Researcher: The target is an iron chaperone from Enterococcus: MDAYLHAQPLARQEILTKVRQLIRQGAPEAIEKISYGMPTFWQGENVVHFANFKHHLGFYPTPEAISHFANQLTDYKTSKGAVQFPYSQAIPYELIGDITRWKVAQMEKK

The starting minibinder is: SKEVRAMIRRPKILINALKNETNADNIAVLMGALQDLFGDATEEAKEAPELTETVKALKKALPAGAIKLDETERRLQ

Structure prediction before any mutation:
Amino acid sequence: MDAYLHAQPLARQEILTKVRQLIRQGAPEAIEKISYGMPTFWQGENVVHFANFKHHLGFYPTPEAISHFANQLTDYKTSKGAVQFPYSQAIPYELIGDITRWKVAQMEKK
Amino acid sequence: SKEVRAMIRRPKILINALKNETNADNIAVLMGALQDLFGDATEEAKEAPELTETVKALKKALPAGAIKLDETERRLQ
């Protein structure tokens, strides 16, 4: 995790560190690792991933979360398991935390 | 070139993972990440025309709408 963040452009490291912190707060039992070349939070299975791109933050909370939060994601580009948060807009840190907490809650009901 | 190598490294990781992945949620994540990378690669090729053929090769490696890919393709080689 640290190596990934330190390899990113300096201008992005503050945002990505805050994203990491809010996901960690929402998934306090999750293990941080790299999967698919991406920062990943894992708790028996993948909770969420994120990755830096030139113009946006990629967030990958899996299809269940994309479907559940669809009404709050209408302003963003989404696919079945992914959403783009453009750096031209404020990063929605609270929403990232809410999605992460919801994912953990669903996983703990299994 | 270094620019070509850098452009194909991240997609190569994702495509290799996708070849072995059977979990539908993980496949959806991998497909989304590849779409994000194609967006970036397309924008970089506008500023560096020598990368145009690399971007075309990357787009051919991920057929639209097909998650279960034909394993005989050689699009990124």
């Amino acid at each position: 995790m640290d190596a990934y963040l330190h390899a990113q452009p300096l201008a992005r490291q503050e945002i990505l560190t805050k994203v990491r912190q809010l996901i960690r707060q929402g998934a306090p039992e999750a293990i941080e690792k790299i999967s698919y070349g991406m920062p990943t939070f894992w708790q028996g299975e993948n909770v969420v991933h994120f990755a830096n791109f030139k113009h946006h933050l990629g967030f990958y909370p899996t299809p269940e979360a994309i479907s559940h939060f669809a009404n709050q994601l209408t302003d963003y580009k989404t696919s079945k398991g992914a959403v783009q948060f453009p750096y031209s807009q404020a990063i929605p840190y609270e929403l990232i935390g809410d999605i992460t907490r919801w994912k953990v809650a669903q996983m703990e009901k299994k | 070139s270094k620019e070509v190598r850098a452009m194909i490294r991240r997609p190569k990781i994702l495509i290799n993972a996708l070849k072995n992945e059977t979990n539908a949620d993980n496949i959806a994540v991998l497909m989304g990440a590849l779409q994000d990378l194609f967006g970036d690669a397309t924008e970089e090729a506008k500023e560096a025309p020598e990368l145009t053929e690399t971007v075309k090769a990357l787009k051919k490696a991920l057929p639209a709408g097909a998650i279960k890919l034909d394993e005989t393709e050689r699009r990124l080689q």

Modeller: All structures and binding effects here are computed, so experiments might show something different.

Researcher: Is the binder mutant p.Asn26Phe/p.Val29Tyr affinity-enhancing, affinity-reducing or neutral?

Modeller: Strongly affinity-reducing, by prediction. On the binder's second helix, Asn26 hydrogen-bonds to target Asn46, and Val29 nestles against target His49, Tyr60 and Thr62. The mutant cannot be placed reliably. Two aromatic rings may be too bulky here, though their effects cannot be separated.

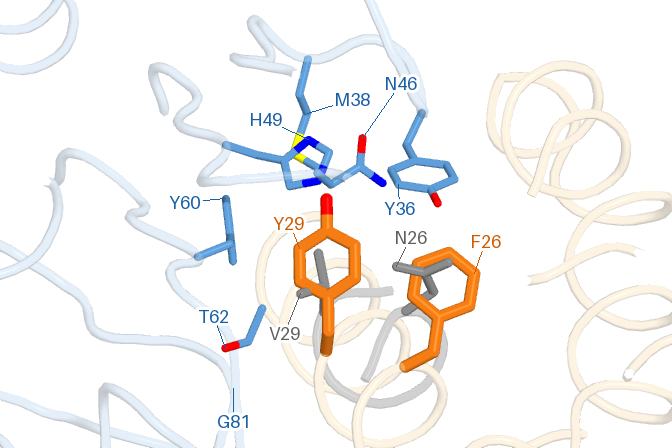
Binder p.Asn26Phe/p.Val29Tyr, with old side chains gray, new ones orange, and target residues including Asn46, His49 and Tyr60 blue. Throughout, dashed lines are the polar contacts of just the one model drawn; only those that persist from model to model count as bonds in the text.

Researcher: Would p.Ala28Arg/p.Ala48Ser tighten or loosen the grip?

Modeller: It is predicted to tighten it greatly, making this mutant the incumbent. Arg28 keeps alanine's contacts with target Pro63 and Lys80, despite the lysine's like charge, while loop position 48 makes no lasting contact. Elsewhere, binder Glu43 gains a salt bridge to target Lys54 and a hydrogen bond to target His55, perhaps outweighing contacts lost by binder Asn26 and Val29.

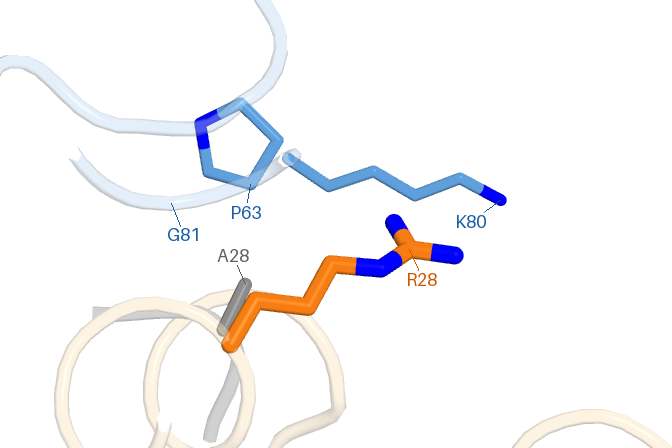
Binder p.Ala28Arg beside target Pro63, Lys80 and Gly81.

Researcher: Is binding enhanced by p.Arg10Tyr/p.Asp40Leu?

Modeller: No, predicted binding is greatly diminished. Binder Arg10 and Asp40 both touch target Phe53 and hydrogen-bond to the target backbone, at Asn52 and Lys54 respectively. No trustworthy bound arrangement emerges for the mutant, suggesting that at least one of these polar anchors matters.

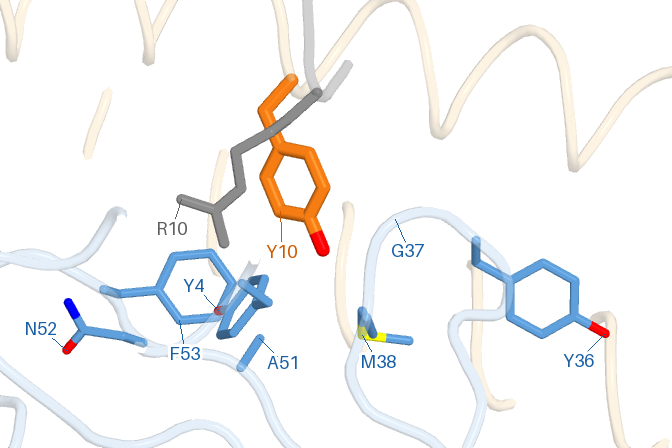
Binder p.Arg10Tyr near target Tyr36, Asn52 and Phe53.

Researcher: Does p.Glu53Ala/p.Thr54Ser improve complementarity?

Modeller: No, modelled binding is about unchanged, and the incumbent stays. Both positions lie on the binder's third helix and have no consistent target partner before or after.

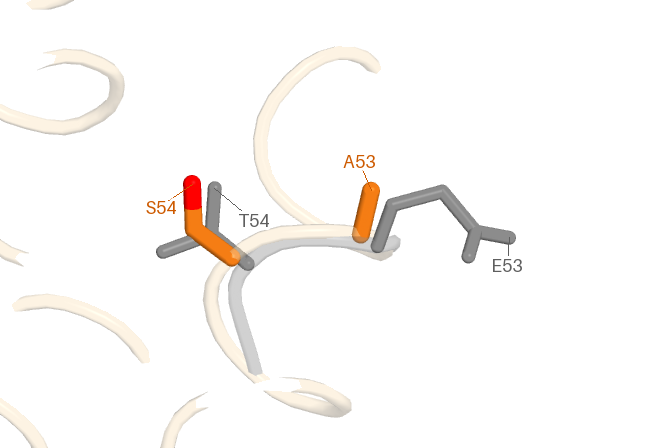
Binder p.Glu53Ala/p.Thr54Ser, with no target residue close enough to draw.

Researcher: How does p.Leu30His/p.Glu43Asp alter the interaction?

Modeller: The predicted interaction is much diminished. Binder His30 still meets target Tyr36, but is more polar than leucine and may suit the ring less well. The shorter Asp43 keeps the salt bridge to target Lys54, yet loses glutamate's packing and its hydrogen bond to target His55. Either mutation could be responsible.

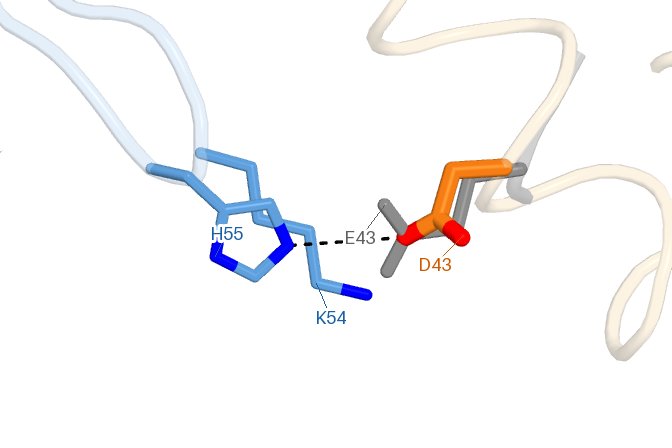
Binder p.Glu43Asp beside target Lys54 and His55.

Researcher: How would you classify p.Arg28Ala/p.Leu34Ile?

Modeller: As affinity-enhancing in the predictions, so it becomes the incumbent. Restored Ala28 lies against target Pro63 and Lys80 without bringing positive charges together. Binder Asn26 regains its bond to target Asn46, and binder Val29 again meets target His49 and Thr62. Relief of repulsion is plausible, though Ile34, which has no steady target partner, could contribute indirectly.

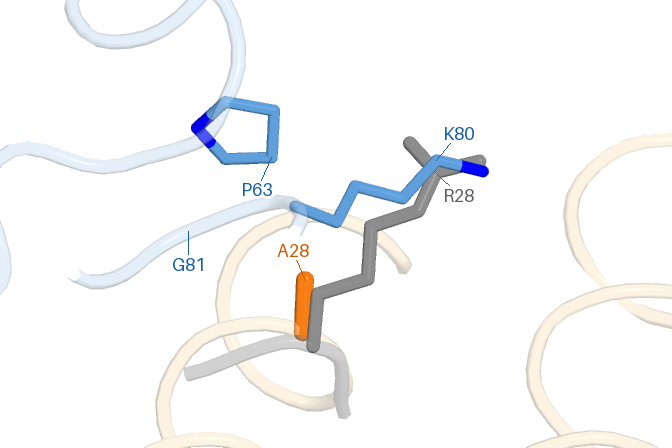
Binder p.Arg28Ala beside target Pro63, Lys80 and Gly81.

Researcher: Would p.Asn16Asp/p.Phe38Tyr tighten or loosen the hold?

Modeller: Likely neither, by prediction, so the incumbent stands. The mutations add a charge to the first helix and a hydroxyl to the second, at positions that do not steadily engage the target.

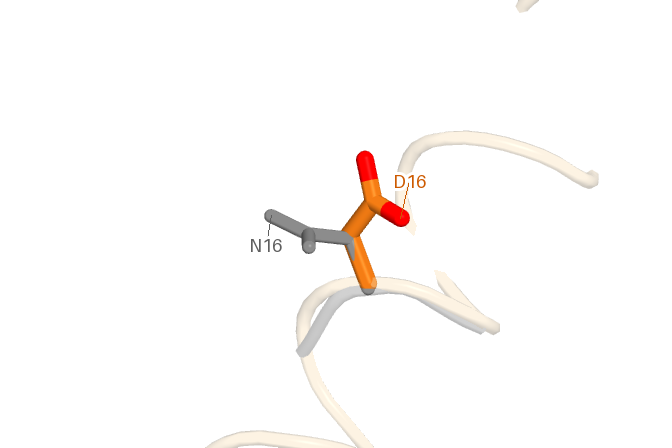
Binder p.Asn16Asp, with no target residue within drawing range.

Researcher: Does p.Pro11Thr/p.Asn20Arg enhance binding?

Modeller: Yes, predicted binding is enhanced, and both mutations join the incumbent. Neither first-helix position holds a target contact before or after, so contacts do not explain the gain. Replacing proline might steady the helix carrying binder Arg10 and Ile13, but Arg20 could matter too.

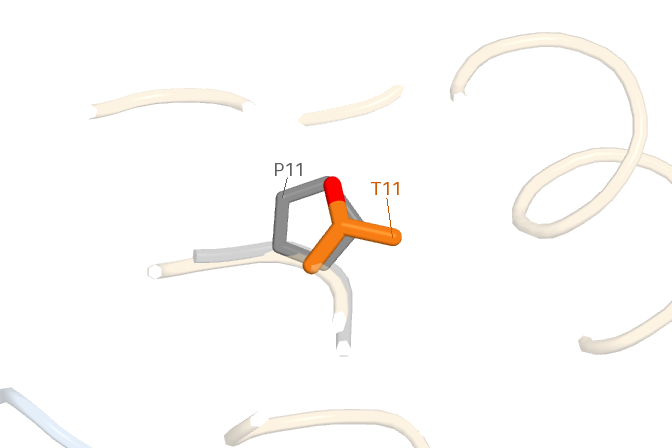
Binder p.Pro11Thr, with no target residue near enough to show.

Researcher: Does p.Arg10Lys/p.Leu30Val improve the fit?

Modeller: No, computed binding worsens sharply. Lys10 keeps the charge but loses arginine's contacts with target Asn52 and Phe53, suggesting that charge alone is insufficient. The smaller Val30 still touches target Tyr36. Salt bridges from binder Glu43 and Glu73 to target Lys54 and Lys80 also disappear.

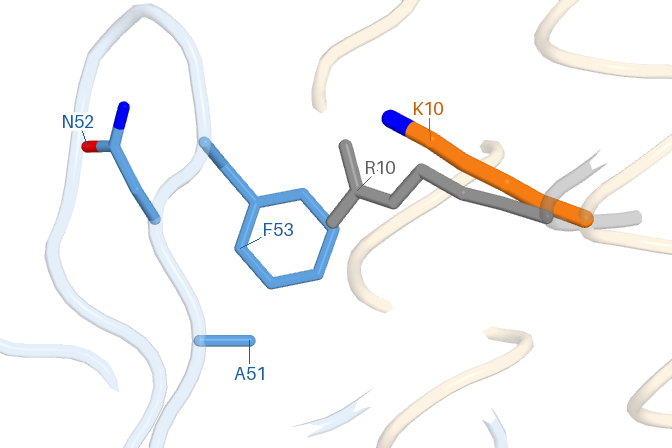
Binder p.Arg10Lys near target Ala51, Asn52 and Phe53.

Researcher: What does p.Arg10Gln/p.Leu37Ile do to the interaction?

Modeller: It leaves the predicted interaction essentially unaltered and is not carried forward. Gln10 trades arginine's partners for a hydrogen bond to the backbone of target Tyr36 and contact with target Gly37, which may compensate. Binder Ile37 rests on target Phe53, as leucine does.

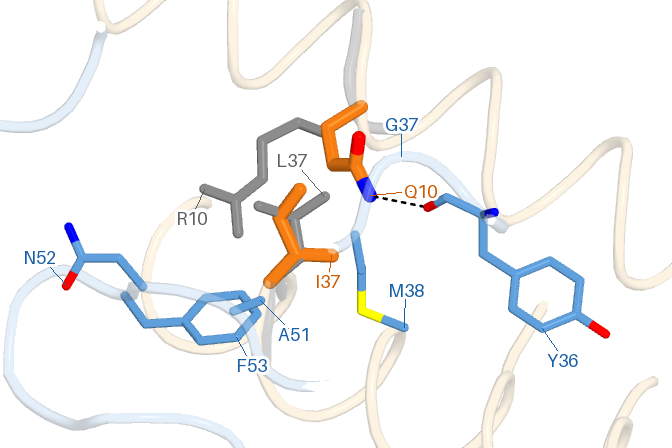
Binder p.Arg10Gln/p.Leu37Ile near target Tyr36, Gly37, Asn52 and Phe53.

Researcher: Is p.Leu37Ala/p.Glu43Pro affinity-enhancing, affinity-reducing or neutral?

Modeller: Strongly affinity-reducing, as modelled. Ala37 hardly reaches target Phe53, and Pro43 gives up glutamate's links to target Lys54 and His55. Proline may also disturb the second helix, and binder Glu73 loses its salt bridge to target Lys80.

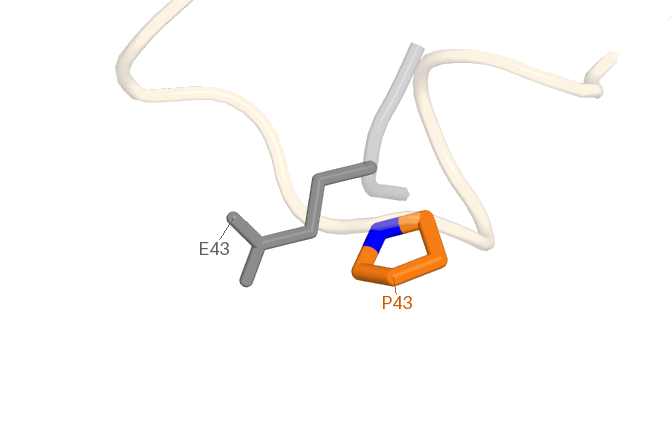
Binder p.Glu43Pro, with the old binder overlaid on the new pose and no target residue close enough to draw.

Researcher: Would p.Asn26Leu/p.Asp36Val tighten or loosen the grip?

Modeller: Loosen it, according to the prediction. Leu26 exchanges the hydrogen bond to target Asn46 for contact with target Tyr36. Binder Val36 still sits against target Phe53 and His56, but cannot make aspartate's hydrogen bonds to target His56, Tyr60 and Gln84. Nonpolar packing seems a poor substitute.

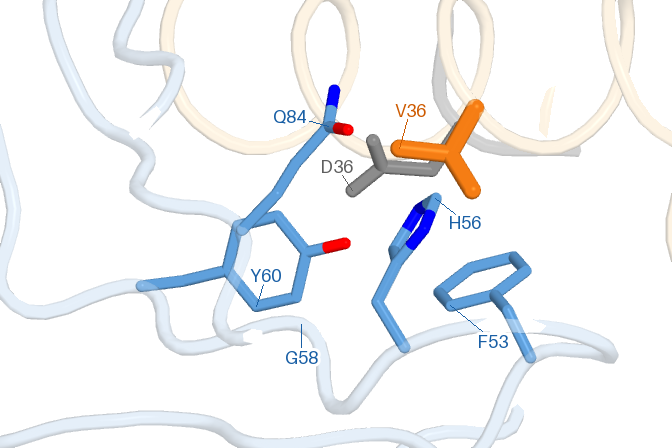
Binder p.Asp36Val among target Phe53, His56, Tyr60 and Gln84.

Researcher: Is binding enhanced by p.Asp36Pro/p.Asp40His?

Modeller: No, it is expected to be greatly diminished. Pro36 loses the same hydrogen-bond network and may distort the second helix. His40 lets go of target Phe53 and Lys54, while binder Glu43 also disengages from target Lys54 and His55.

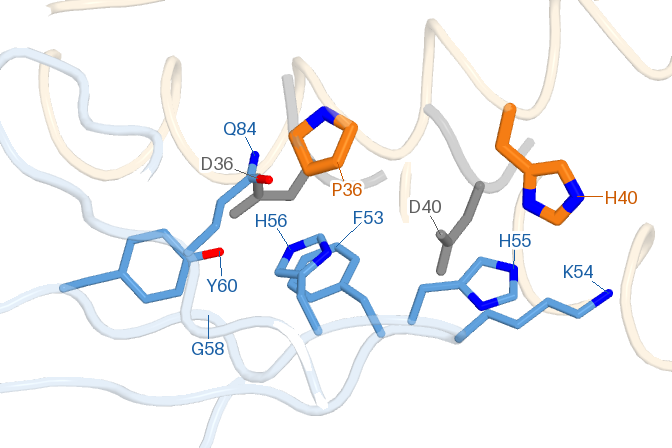
Binder p.Asp36Pro/p.Asp40His near target Phe53, Lys54, His56 and Tyr60.

Researcher: Does p.Thr22Lys/p.Leu37Ile improve complementarity?

Modeller: No, predicted binding worsens greatly. Loop position 22 has no stable partner either way, and Ile37 stays on target Phe53. Binder Asp40 and Glu43 lose their packing against target Lys54, although binder Glu3 gains a salt bridge there. That rearrangement may be the cost.

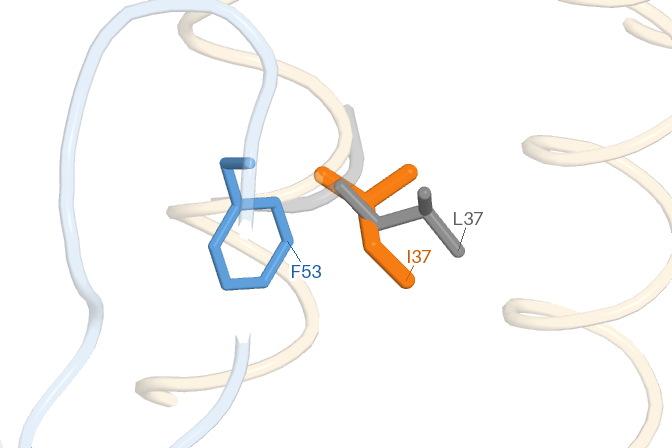
Binder p.Leu37Ile beside target Phe53.

Researcher: How does p.Ala28Asn/p.Leu37Ile alter the interaction?

Modeller: The computed interaction is much diminished. Asn28 retains alanine's contacts with target Pro63 and Lys80, and Ile37 retains target Phe53. The damage may be indirect, since binder Glu43 loses its bonds to target Lys54 and His55.

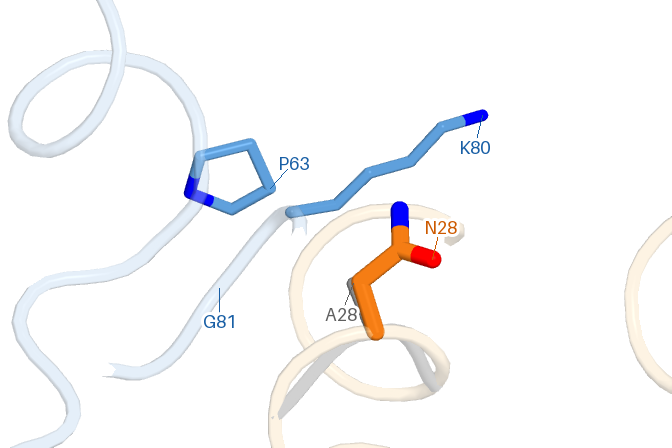
Binder p.Ala28Asn beside target Pro63, Lys80 and Gly81.

Researcher: How would you classify p.Leu37Ile/p.Phe38Met?

Modeller: Strongly affinity-reducing, by prediction. Ile37 still meets target Phe53, and binder position 38 remains without a steady partner. The salt bridge to target Lys54 passes from binder Glu43 to Glu47. Isoleucine's branching near the backbone might shift this helix, but it is tolerated alongside Gln10, so any penalty seems to depend on context.

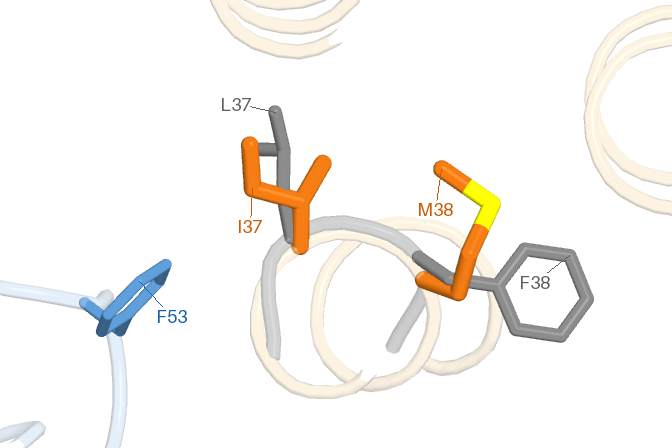
Binder p.Leu37Ile/p.Phe38Met with target Phe53.

Researcher: Would p.Ile13Pro/p.Leu30Ile tighten or loosen the hold?

Modeller: It is predicted to loosen it greatly. Both positions still touch target Tyr36, and Pro13 adds target Gly37. However, hydrogen bonds vanish between binder Glu21 and target Tyr36, and between binder Asp36 and target His56. Proline may deform the first helix, though Ile30 could share the blame.

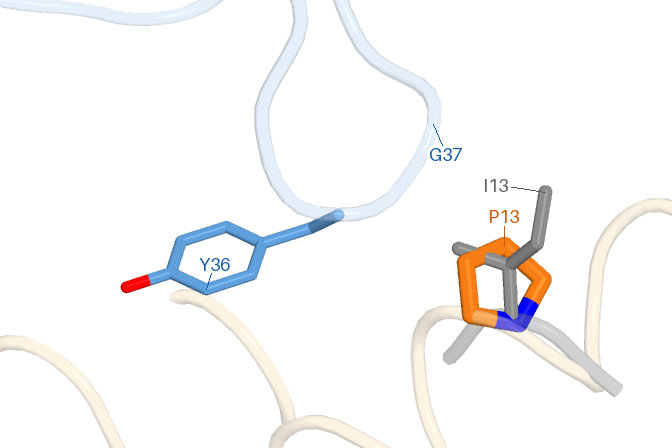
Binder p.Ile13Pro beside target Tyr36 and Gly37.

Researcher: Which design is best overall?

Modeller: The incumbent, carrying p.Pro11Thr/p.Asn20Arg/p.Leu34Ile/p.Ala48Ser, is predicted to bind far better than the start, with a confidently modelled interface. None of these residues steadily touches the target, so their combined benefit is presumably indirect.

Its sequence is: SKEVRAMIRRTKILINALKRETNADNIAVLMGAIQDLFGDATEEAKESPELTETVKALKKALPAGAIKLDETERRLQ

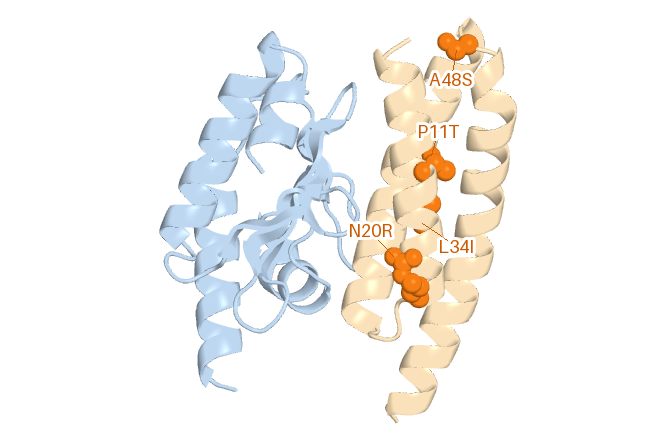
The final complex, with the target pale blue, the binder pale orange, and side chains differing from the start as orange spheres.

Researcher: What does this target want from a binder?

Modeller: The predictions favor acidic side chains along the second helix: Asp36 for target His56, Tyr60 and Gln84, Asp40 for the backbone of target Lys54, and Glu43 for target Lys54 and His55. They also favor a backbone hydrogen bond from binder position 10, and polar links from binder Glu21, Asn26 and Glu73 to target Tyr36, Asn46 and Lys80, respectively.

For packing, they favor binder Ile13 and Leu30 on target Tyr36, Leu37 on target Phe53, compact Val29 and Ala33 on target Tyr60, and small Ala28 by target Pro63 and Lys80. They disfavor proline at helical contacts, aromatic rings at both 26 and 29, and loss of the acidic anchors, and even isoleucine at 37 is risky. Because the mutations come in pairs, each single-position preference remains an inference.